Designing a minibinder against a MarR-type protein

The binder covers a largely helical surface of its target, where hydrophobic side chains lie among many lysines. The target is an HTH MarR-type domain-containing protein from unclassified Bacteroidota, possibly just one domain of it.

Target sequence: MKKTIDVMKEKRTVSVEVKNRIKAFNKLKKLILNSLKSGEKTIPEIAKELELDSDAVTYNLMTLLKYGFIVTGEIDDDDEYYYYKLKEKK

Starting binder, 88 residues: GLELVGAYEGEEGYDVFVYVKNNEYPAVVVYYESDDNVDFYGPFDKEEVKELIDVTRAEIAQTEDEEKRKYLESLLYVLEEAYEDYFQ

The predicted pose of the binder on its target:
């Protein structure tokens, strides 16, 4: 009987470029989610804490929002940036 | 360019499904990450994803372990979404 994993193992030809992109996304995902464990934060706050470019944080944070890892909170005191926070687990 | 088009978080590790869009040949990359291991499989074209769907359905039907069956059903769901949305 064929098992799904055995069929998947027949093809291990993912390029270094694609591997690196996936690894970078997952590394950044873990950093952002870990940063939000201490409370909700804006994109500039996350970028400053992680010493990362705001564009990279924004792209990944929007992806995390799309797939339900985080949610938006309130806008900050200056009406400039939204807070983001971990999605509450049931 | 390349597009990340899917992600899924499982129980003890998580699978991340990434579509790689390359001009005319979309492909599915299956990424597994656990505490001790990172694996990449693919890239899979449309016909290969269809085979994976068929094999996974058959394995679900023969799997009695509830935890393993739930994992396979989650994987099947993502493969079916990929087949319908990405390759259409």
């Amino acid at each position: 009987m064929k098992k799904t994993i055995d069929v998947m193992k027949e093809k291990r030809t993912v390029s270094v470029e694609v591997k690196n992109r996936i690894k970078a996304f997952n590394k950044l995902k873990k950093l952002i989610l870990n940063s939000l464990k201490s409370g909700e934060k804006t994109i500039p706050e996350i970028a400053k804490e992680l010493e990362l470019d705001s564009d990279a944080v924004t792209y990944n944070l929007m992806t995390l929002l799309k797939y339900g890892f985080i949610v938006t909170g309130e806008i900050d005191d200056d009406d400039e940036y939204y807070y983001y926070k971990l999605k509450e687990k049931k | 360019g390349l597009e990340l088009v899917g992600a899924y978080e499982g129980e003890e590790g998580y699978d991340v499904f990434v579509y790689v869009k390359n001009n005319e040949y979309p492909a599915v990359v299956v990424y597994y990450e656990s505490d001790d291991n990172v694996d990449f499989y693919g890239p899979f074209d449309k016909e290969e994803v269809k085979e994976l769907i068929d094999v996974t359905r058959a394995e679900i039907a023969q799997t009695e372990d509830e935890e393993k069956r739930k994992y396979l059903e989650s994987l099947l769901y993502v493969l079916e979404e990929a087949y319908e949305d990405y390759f259409q």

Every structure and binding outcome here is computed, not measured. Each mutant is built from and compared with the working design, the best so far. Mutations are always in the binder, and the residues they contact are the target's.

Q: In the first helix, E51 forms a salt bridge with target K2, V55 rests against K2, K3, T4 and V7, and E59 hydrogen-bonds to T4. What does E51Q+V55A+E59Y do?

A: The modelled interaction gets much weaker, and no reliable pose emerges. Removing two acids and shrinking the valine may loosen the helix from this lysine-rich segment.

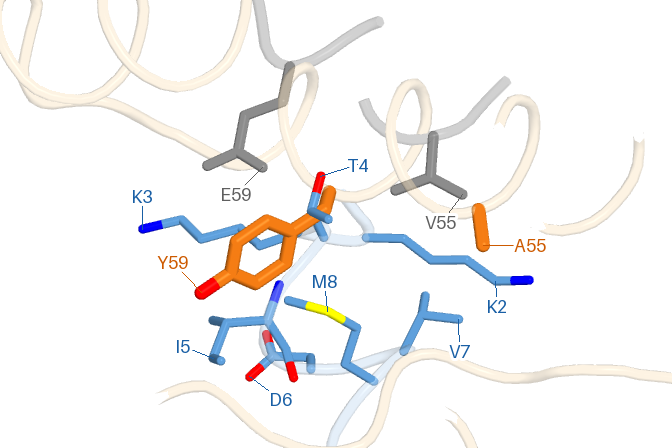
E59Y and V55A laid onto the earlier pose near target K2, K3, T4 and V7, with old side chains gray, new ones orange and target residues blue. Throughout, dashed lines are the polar contacts of just the one model drawn; a bond that most other predictions lack is treated as absent in the text.

Q: L4 touches target F25, V55 touches V7 and its neighbours, and Q62 touches M1. How does L4W+V55I+Q62M fare?

A: It is far less likely to bind, by the model, and its placement is uncertain. The extra bulk may not fit, though no single mutation can be blamed.

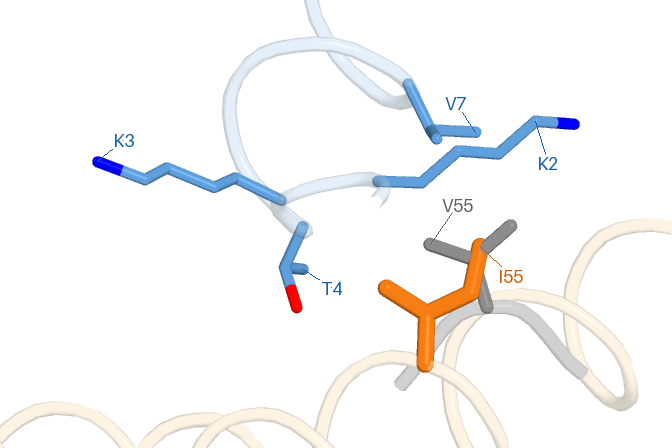
V55I beside target K2, K3, T4 and V7.

Q: L2 contacts target E17, V18 and R21, and F40 lies across V14, K19, I22 and K23. G42 makes backbone hydrogen bonds with K11, T13 and V14. What about L2V+F40L+G42A?

A: The modelled interaction weakens sharply, leaving no trustworthy pose. Leucine may fill the phenylalanine's site poorly, and alanine may hinder the close backbone approach that glycine allows.

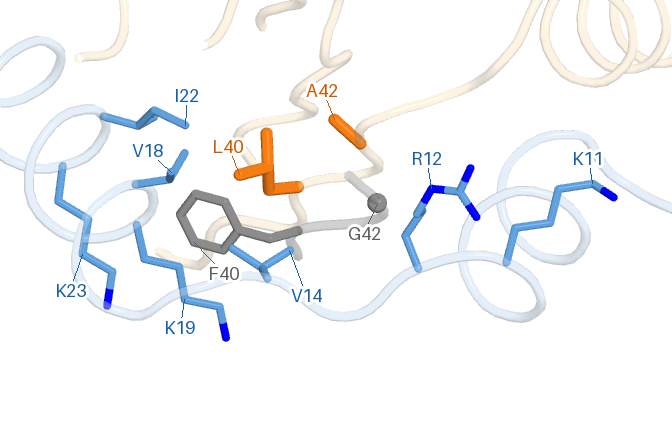
F40L and G42A near target K11, V14, K19, I22 and K23.

Q: E3 grazes target R21, L4 meets F25, and E33 grazes K30. What follows from E3G+L4K+E33D?

A: Binding becomes far less likely, by the model, with no settled arrangement. Glycine may destabilize the first strand, while lysine brings positive charge to an already basic surface.

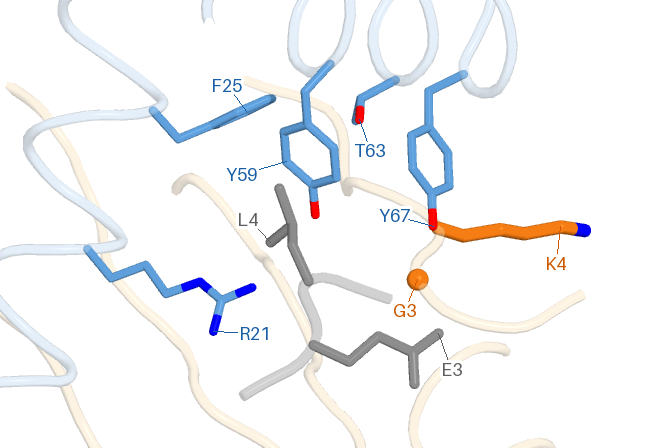
L4K and E3G laid onto the earlier pose near target R21 and F25.

Q: V16 and V20, in the second strand, make no lasting target contact, while Y31 touches I22. What happens with V16P+V20P+Y31R?

A: The modelled interaction is much weaker and the pose unreliable. Proline lacks the backbone NH that strands use to pair, so the binder's sheet may suffer.

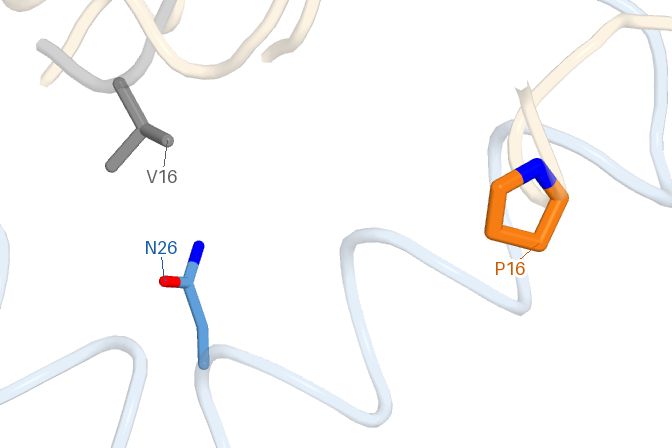
V16P laid onto the earlier pose near target N26.

Q: The backbone of V5 hydrogen-bonds to target Y67, Y41 contacts I5, M8, K9 and R12, and L75 touches M8. How does V5P+Y41F+L75R compare?

A: By the model, it is much less likely to bind and cannot be placed reliably. Proline could disrupt the backbone bond, and arginine is probably a poor partner for hydrophobic M8.

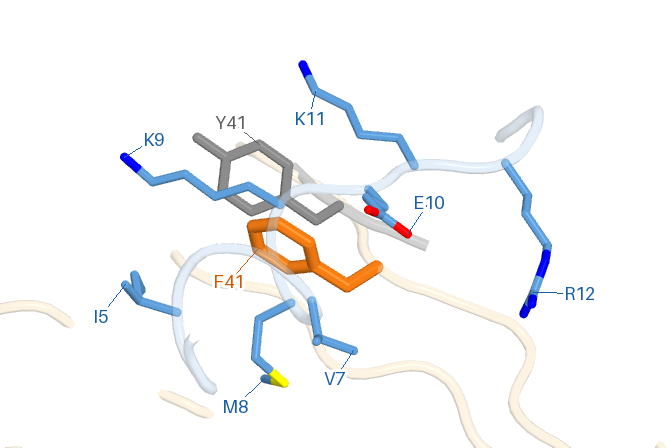
Y41F beside target I5, M8, K9 and R12.

Q: E3 lightly brushes target R21, F40 covers the patch around I22, and E48 forms a salt bridge with K11. What is the effect of E3P+F40Y+E48R?

A: The modelled interaction gets far weaker, with no dependable pose. Reversing the charge beside K11 probably turns attraction into repulsion, though the other mutations may contribute.

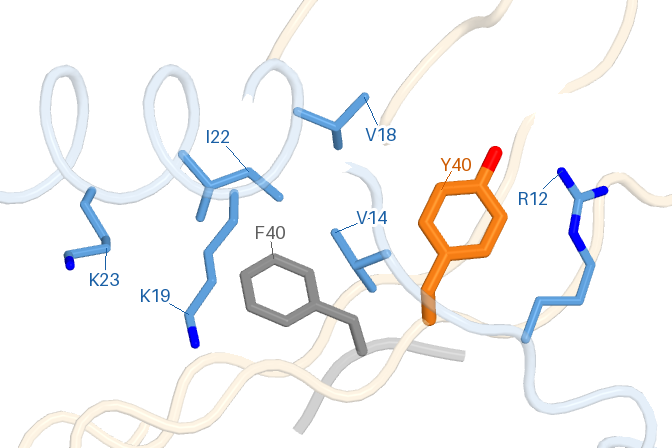
F40Y near target V14, K19, I22 and K23.

Q: V16 has no regular target partner, E33 just reaches K30, and F44 lies against M8 and K11. Where does V16N+E33N+F44M lead?

A: This mutant is far less likely to bind, by the model, and its position is unresolved. Methionine may not replace the flat ring, and asparagine suits strands less well than valine.

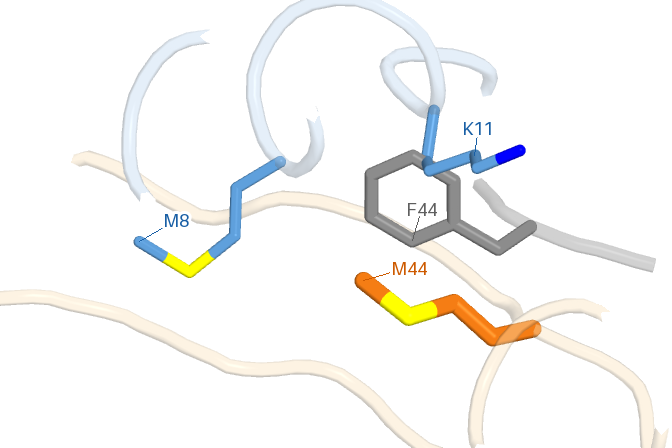
F44M beside target M8 and K11.

Q: E33 sits near target K30, F40 against V14 and I22, and F44 against M8 and K11. What does E33N+F40V+F44Q do?

A: The modelled interaction becomes much weaker, and no convincing complex forms. Losing both rings plausibly strips away much of the hydrophobic contact.

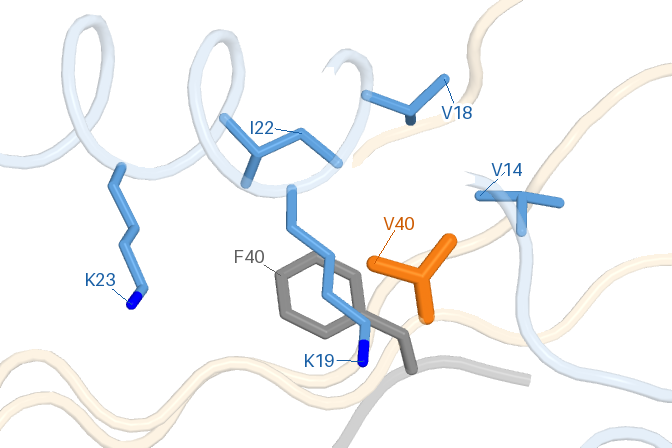
F40V near target V14, K19, I22 and K23.

Q: L2 touches target V18 and R21, F40 touches I22 and its neighbours, and E59 hydrogen-bonds to T4. How about L2Y+F40W+E59L?

A: The model makes binding far less likely and offers no firm pose. Leucine cannot form the side-chain hydrogen bonds to T4, and the larger rings may crowd their sites.

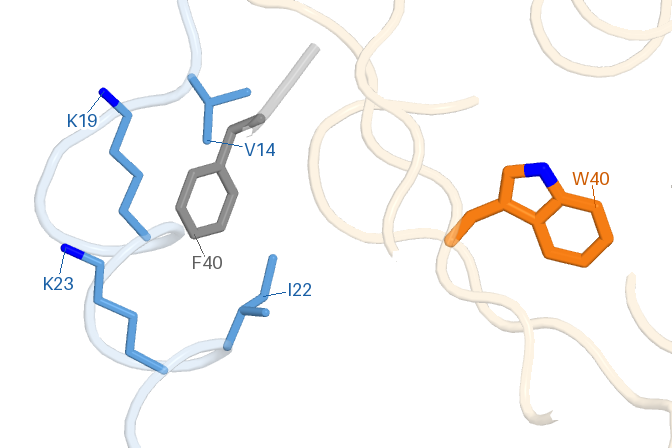
F40W laid onto the earlier pose near target V14, K19, I22 and K23.

Q: V29 contacts target V14 and I22, E51 pairs with K2, and L75 meets M8. What comes of V29G+E51Q+L75Y?

A: The modelled interaction is far weaker, with the binder's position in doubt. Glycine could leave a hydrophobic gap, and glutamine cannot form the salt bridge.

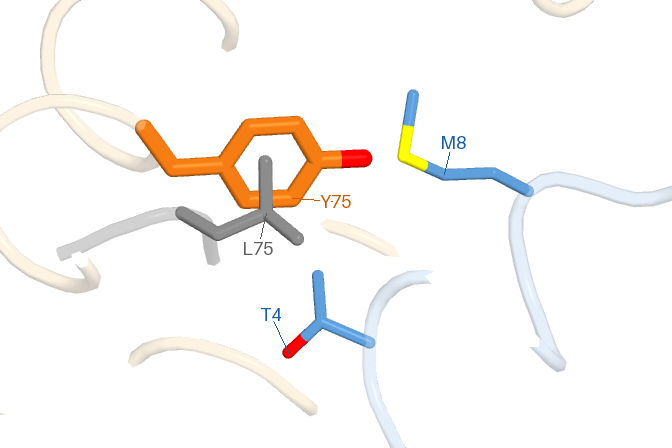
L75Y beside target T4 and M8.

Q: G6 skims target Y67, V55 rests against K2, K3, T4 and V7, and E59 bonds to T4 beside K3. How does G6S+V55E+E59Q perform?

A: It is much less likely to bind, by the model, and lacks a reliable pose. Position 55 may need valine's particular shape. Glutamine can still hydrogen-bond, so any cost at 59 may reflect lost charge.

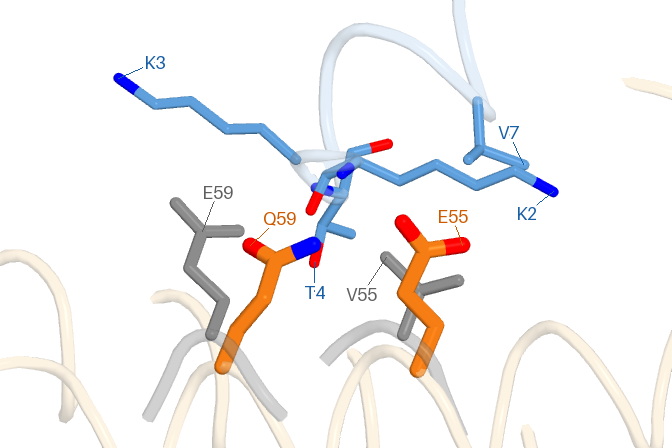
V55E and E59Q laid onto the earlier pose near target K2, K3, T4 and V7.

Q: E9 touches target F69, F44 touches M8 and K11, and E59 hydrogen-bonds to T4. What happens with E9Q+F44Y+E59D?

A: The modelled interaction is essentially unchanged, so the starting binder remains the working design. Q9 still touches F69, while Y44 keeps contact with K11 and hydrogen-bonds to the backbone of M8. D59 preserves the bonds to T4 and adds a salt bridge with K3. Elsewhere, binder D15 pairs with target K29, and binder L72 meets target T4.

Keeping a ring at 44 and an acid at 59 probably preserves what these sites need, although the added contacts bring no net gain.

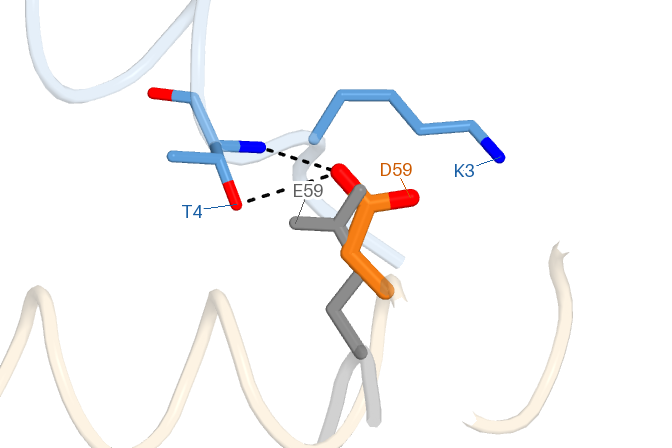
E59D beside target K3 and T4.

Q: Y14 has no consistent target contact, V30 touches M8, and F40 spans V14, K19, I22 and K23. What about Y14H+V30Y+F40I?

A: The modelled interaction weakens greatly, and the pose is uncertain. Tyrosine may crowd M8, and isoleucine may not match phenylalanine's shape.

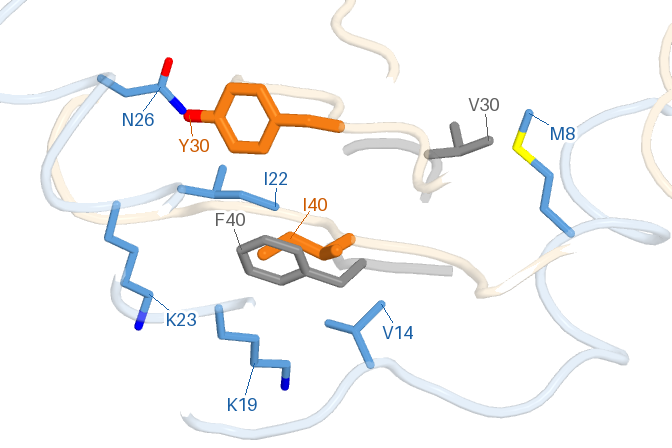
F40I and V30Y near target M8, V14, K19, I22 and K23.

Q: E9 touches target F69, E12 has no lasting partner, and K68 sits near the like-charged K3. What does E9M+E12Y+K68Y do?

A: It is more likely to bind, by the model, and becomes the working design with all three mutations. M9 reaches target F25, T63 and Y67 as well as F69, while neither new tyrosine makes steady contact. Binder E81 gains a salt bridge with target K66.

Flexible, nonpolar methionine plausibly suits this aromatic patch better than glutamate or glutamine, and K68Y may relieve repulsion from K3. Their separate contributions are unknown.

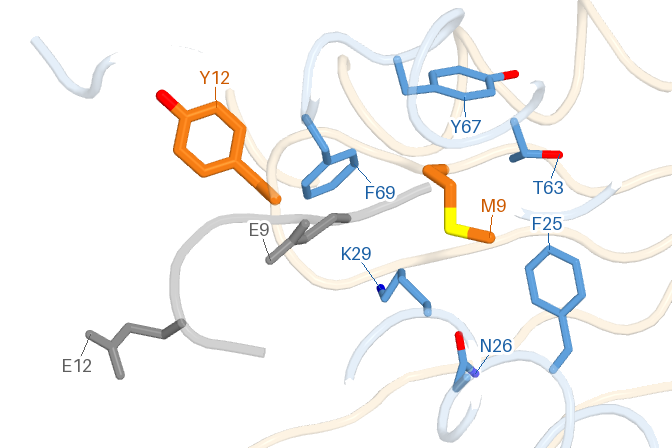
E9M and E12Y, with the old binder laid onto the new pose, near target F25, T63, Y67 and F69.

Q: L2 now contacts target E17 and V18, with a backbone hydrogen bond to R21. G13 and K21 have no steady target contacts. How does L2V+G13K+K21E fare?

A: The modelled interaction gets stronger, and all three mutations join the working design. V2 keeps the old contacts and also lies against R21, while binder L4 gains contact with target R21 and I22. K13 finds no steady partner, and binder E21 sits near the like-charged target E17, so their contacts do not explain the gain.

The smaller valine may let the first strand settle closer. Its success here suggests that F40L or G42A drove the earlier loss with L2V, though the background has also changed.

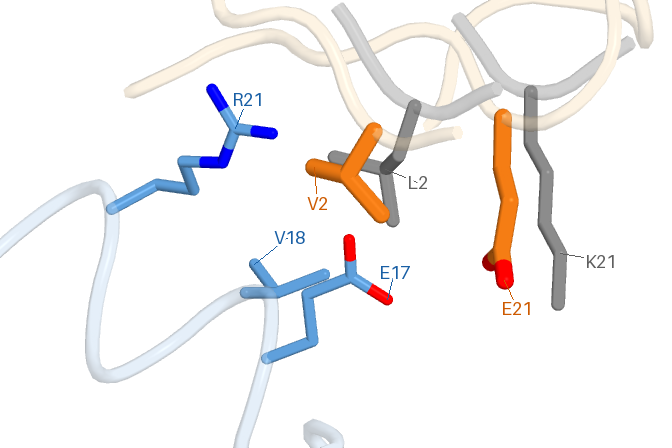
L2V and K21E near target E17, V18 and R21.

Q: V20 and D39 have no regular target partners, while E81 forms a salt bridge with K66 and a hydrogen bond with Y67. What follows from V20R+D39E+E81M?

A: Binding is less likely, by the model, so the working design stands. Neither R20 nor M81 makes steady target contact. E39 gains a salt bridge with target R12, binder Y8 meets target Y67, and binder D15 pairs with target K29. Losing both of E81's bonds may outweigh these gains, or arginine may unsettle the second strand.

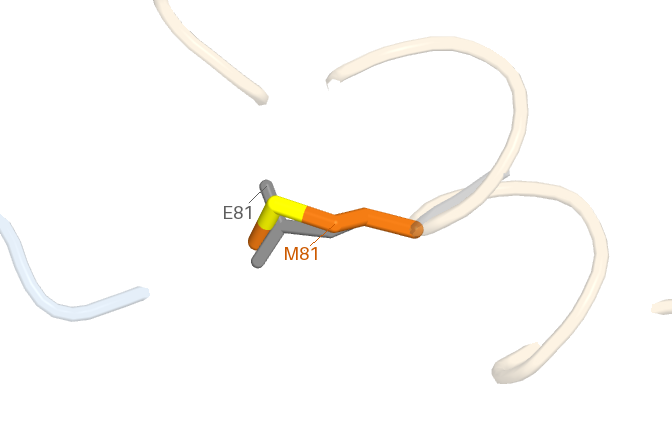
E81M with the old binder laid onto the new pose, with no target residue close enough to draw.

The best design overall carries L2V+E9M+E12Y+G13K+K21E+K68Y. By the model, it is far more likely to bind than the starting binder, and its interface is predicted with confidence.

Final sequence: GVELVGAYMGEYKYDVFVYVENNEYPAVVVYYESDDNVDFYGPFDKEEVKELIDVTRAEIAQTEDEEYRKYLESLLYVLEEAYEDYFQ

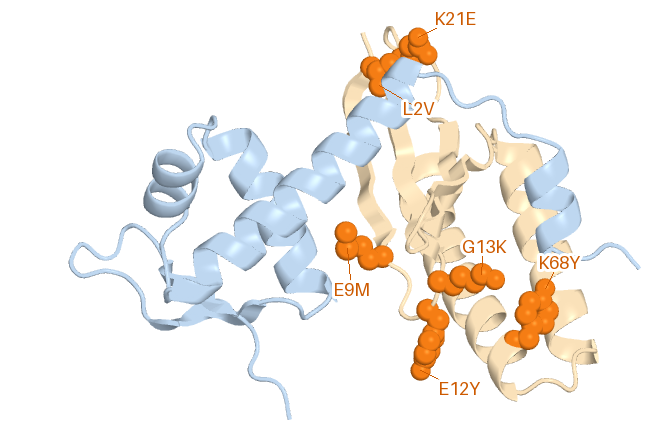
The final complex, with the target pale blue, the binder pale orange and side chains that differ from the start as orange spheres.

Because mutations always came in threes, the needs of individual positions are inferences. The predictions favor a hydrophobic centre, with binder V29, Y31 and F40 against target I22, and binder V30, Y41, F44, L52 and L75 around target M8. They favor phenylalanine at 40, where every mutant with a replacement does far worse, an aromatic ring at 44, valine at 55 and glycine at 42 for backbone bonding. Methionine at 9 suits the target's F25, Y67 and F69 patch, and compact valine at 2 suits V18 and R21.

Around the rim, the predictions favor acids at binder positions 48, 51, 59 and 81, facing target K11, K2, K3/T4 and K66 respectively. They disfavor prolines in the strands, added bulk around M8, positive charges facing the target's lysines, and giving up established hydrophobic contacts or salt bridges.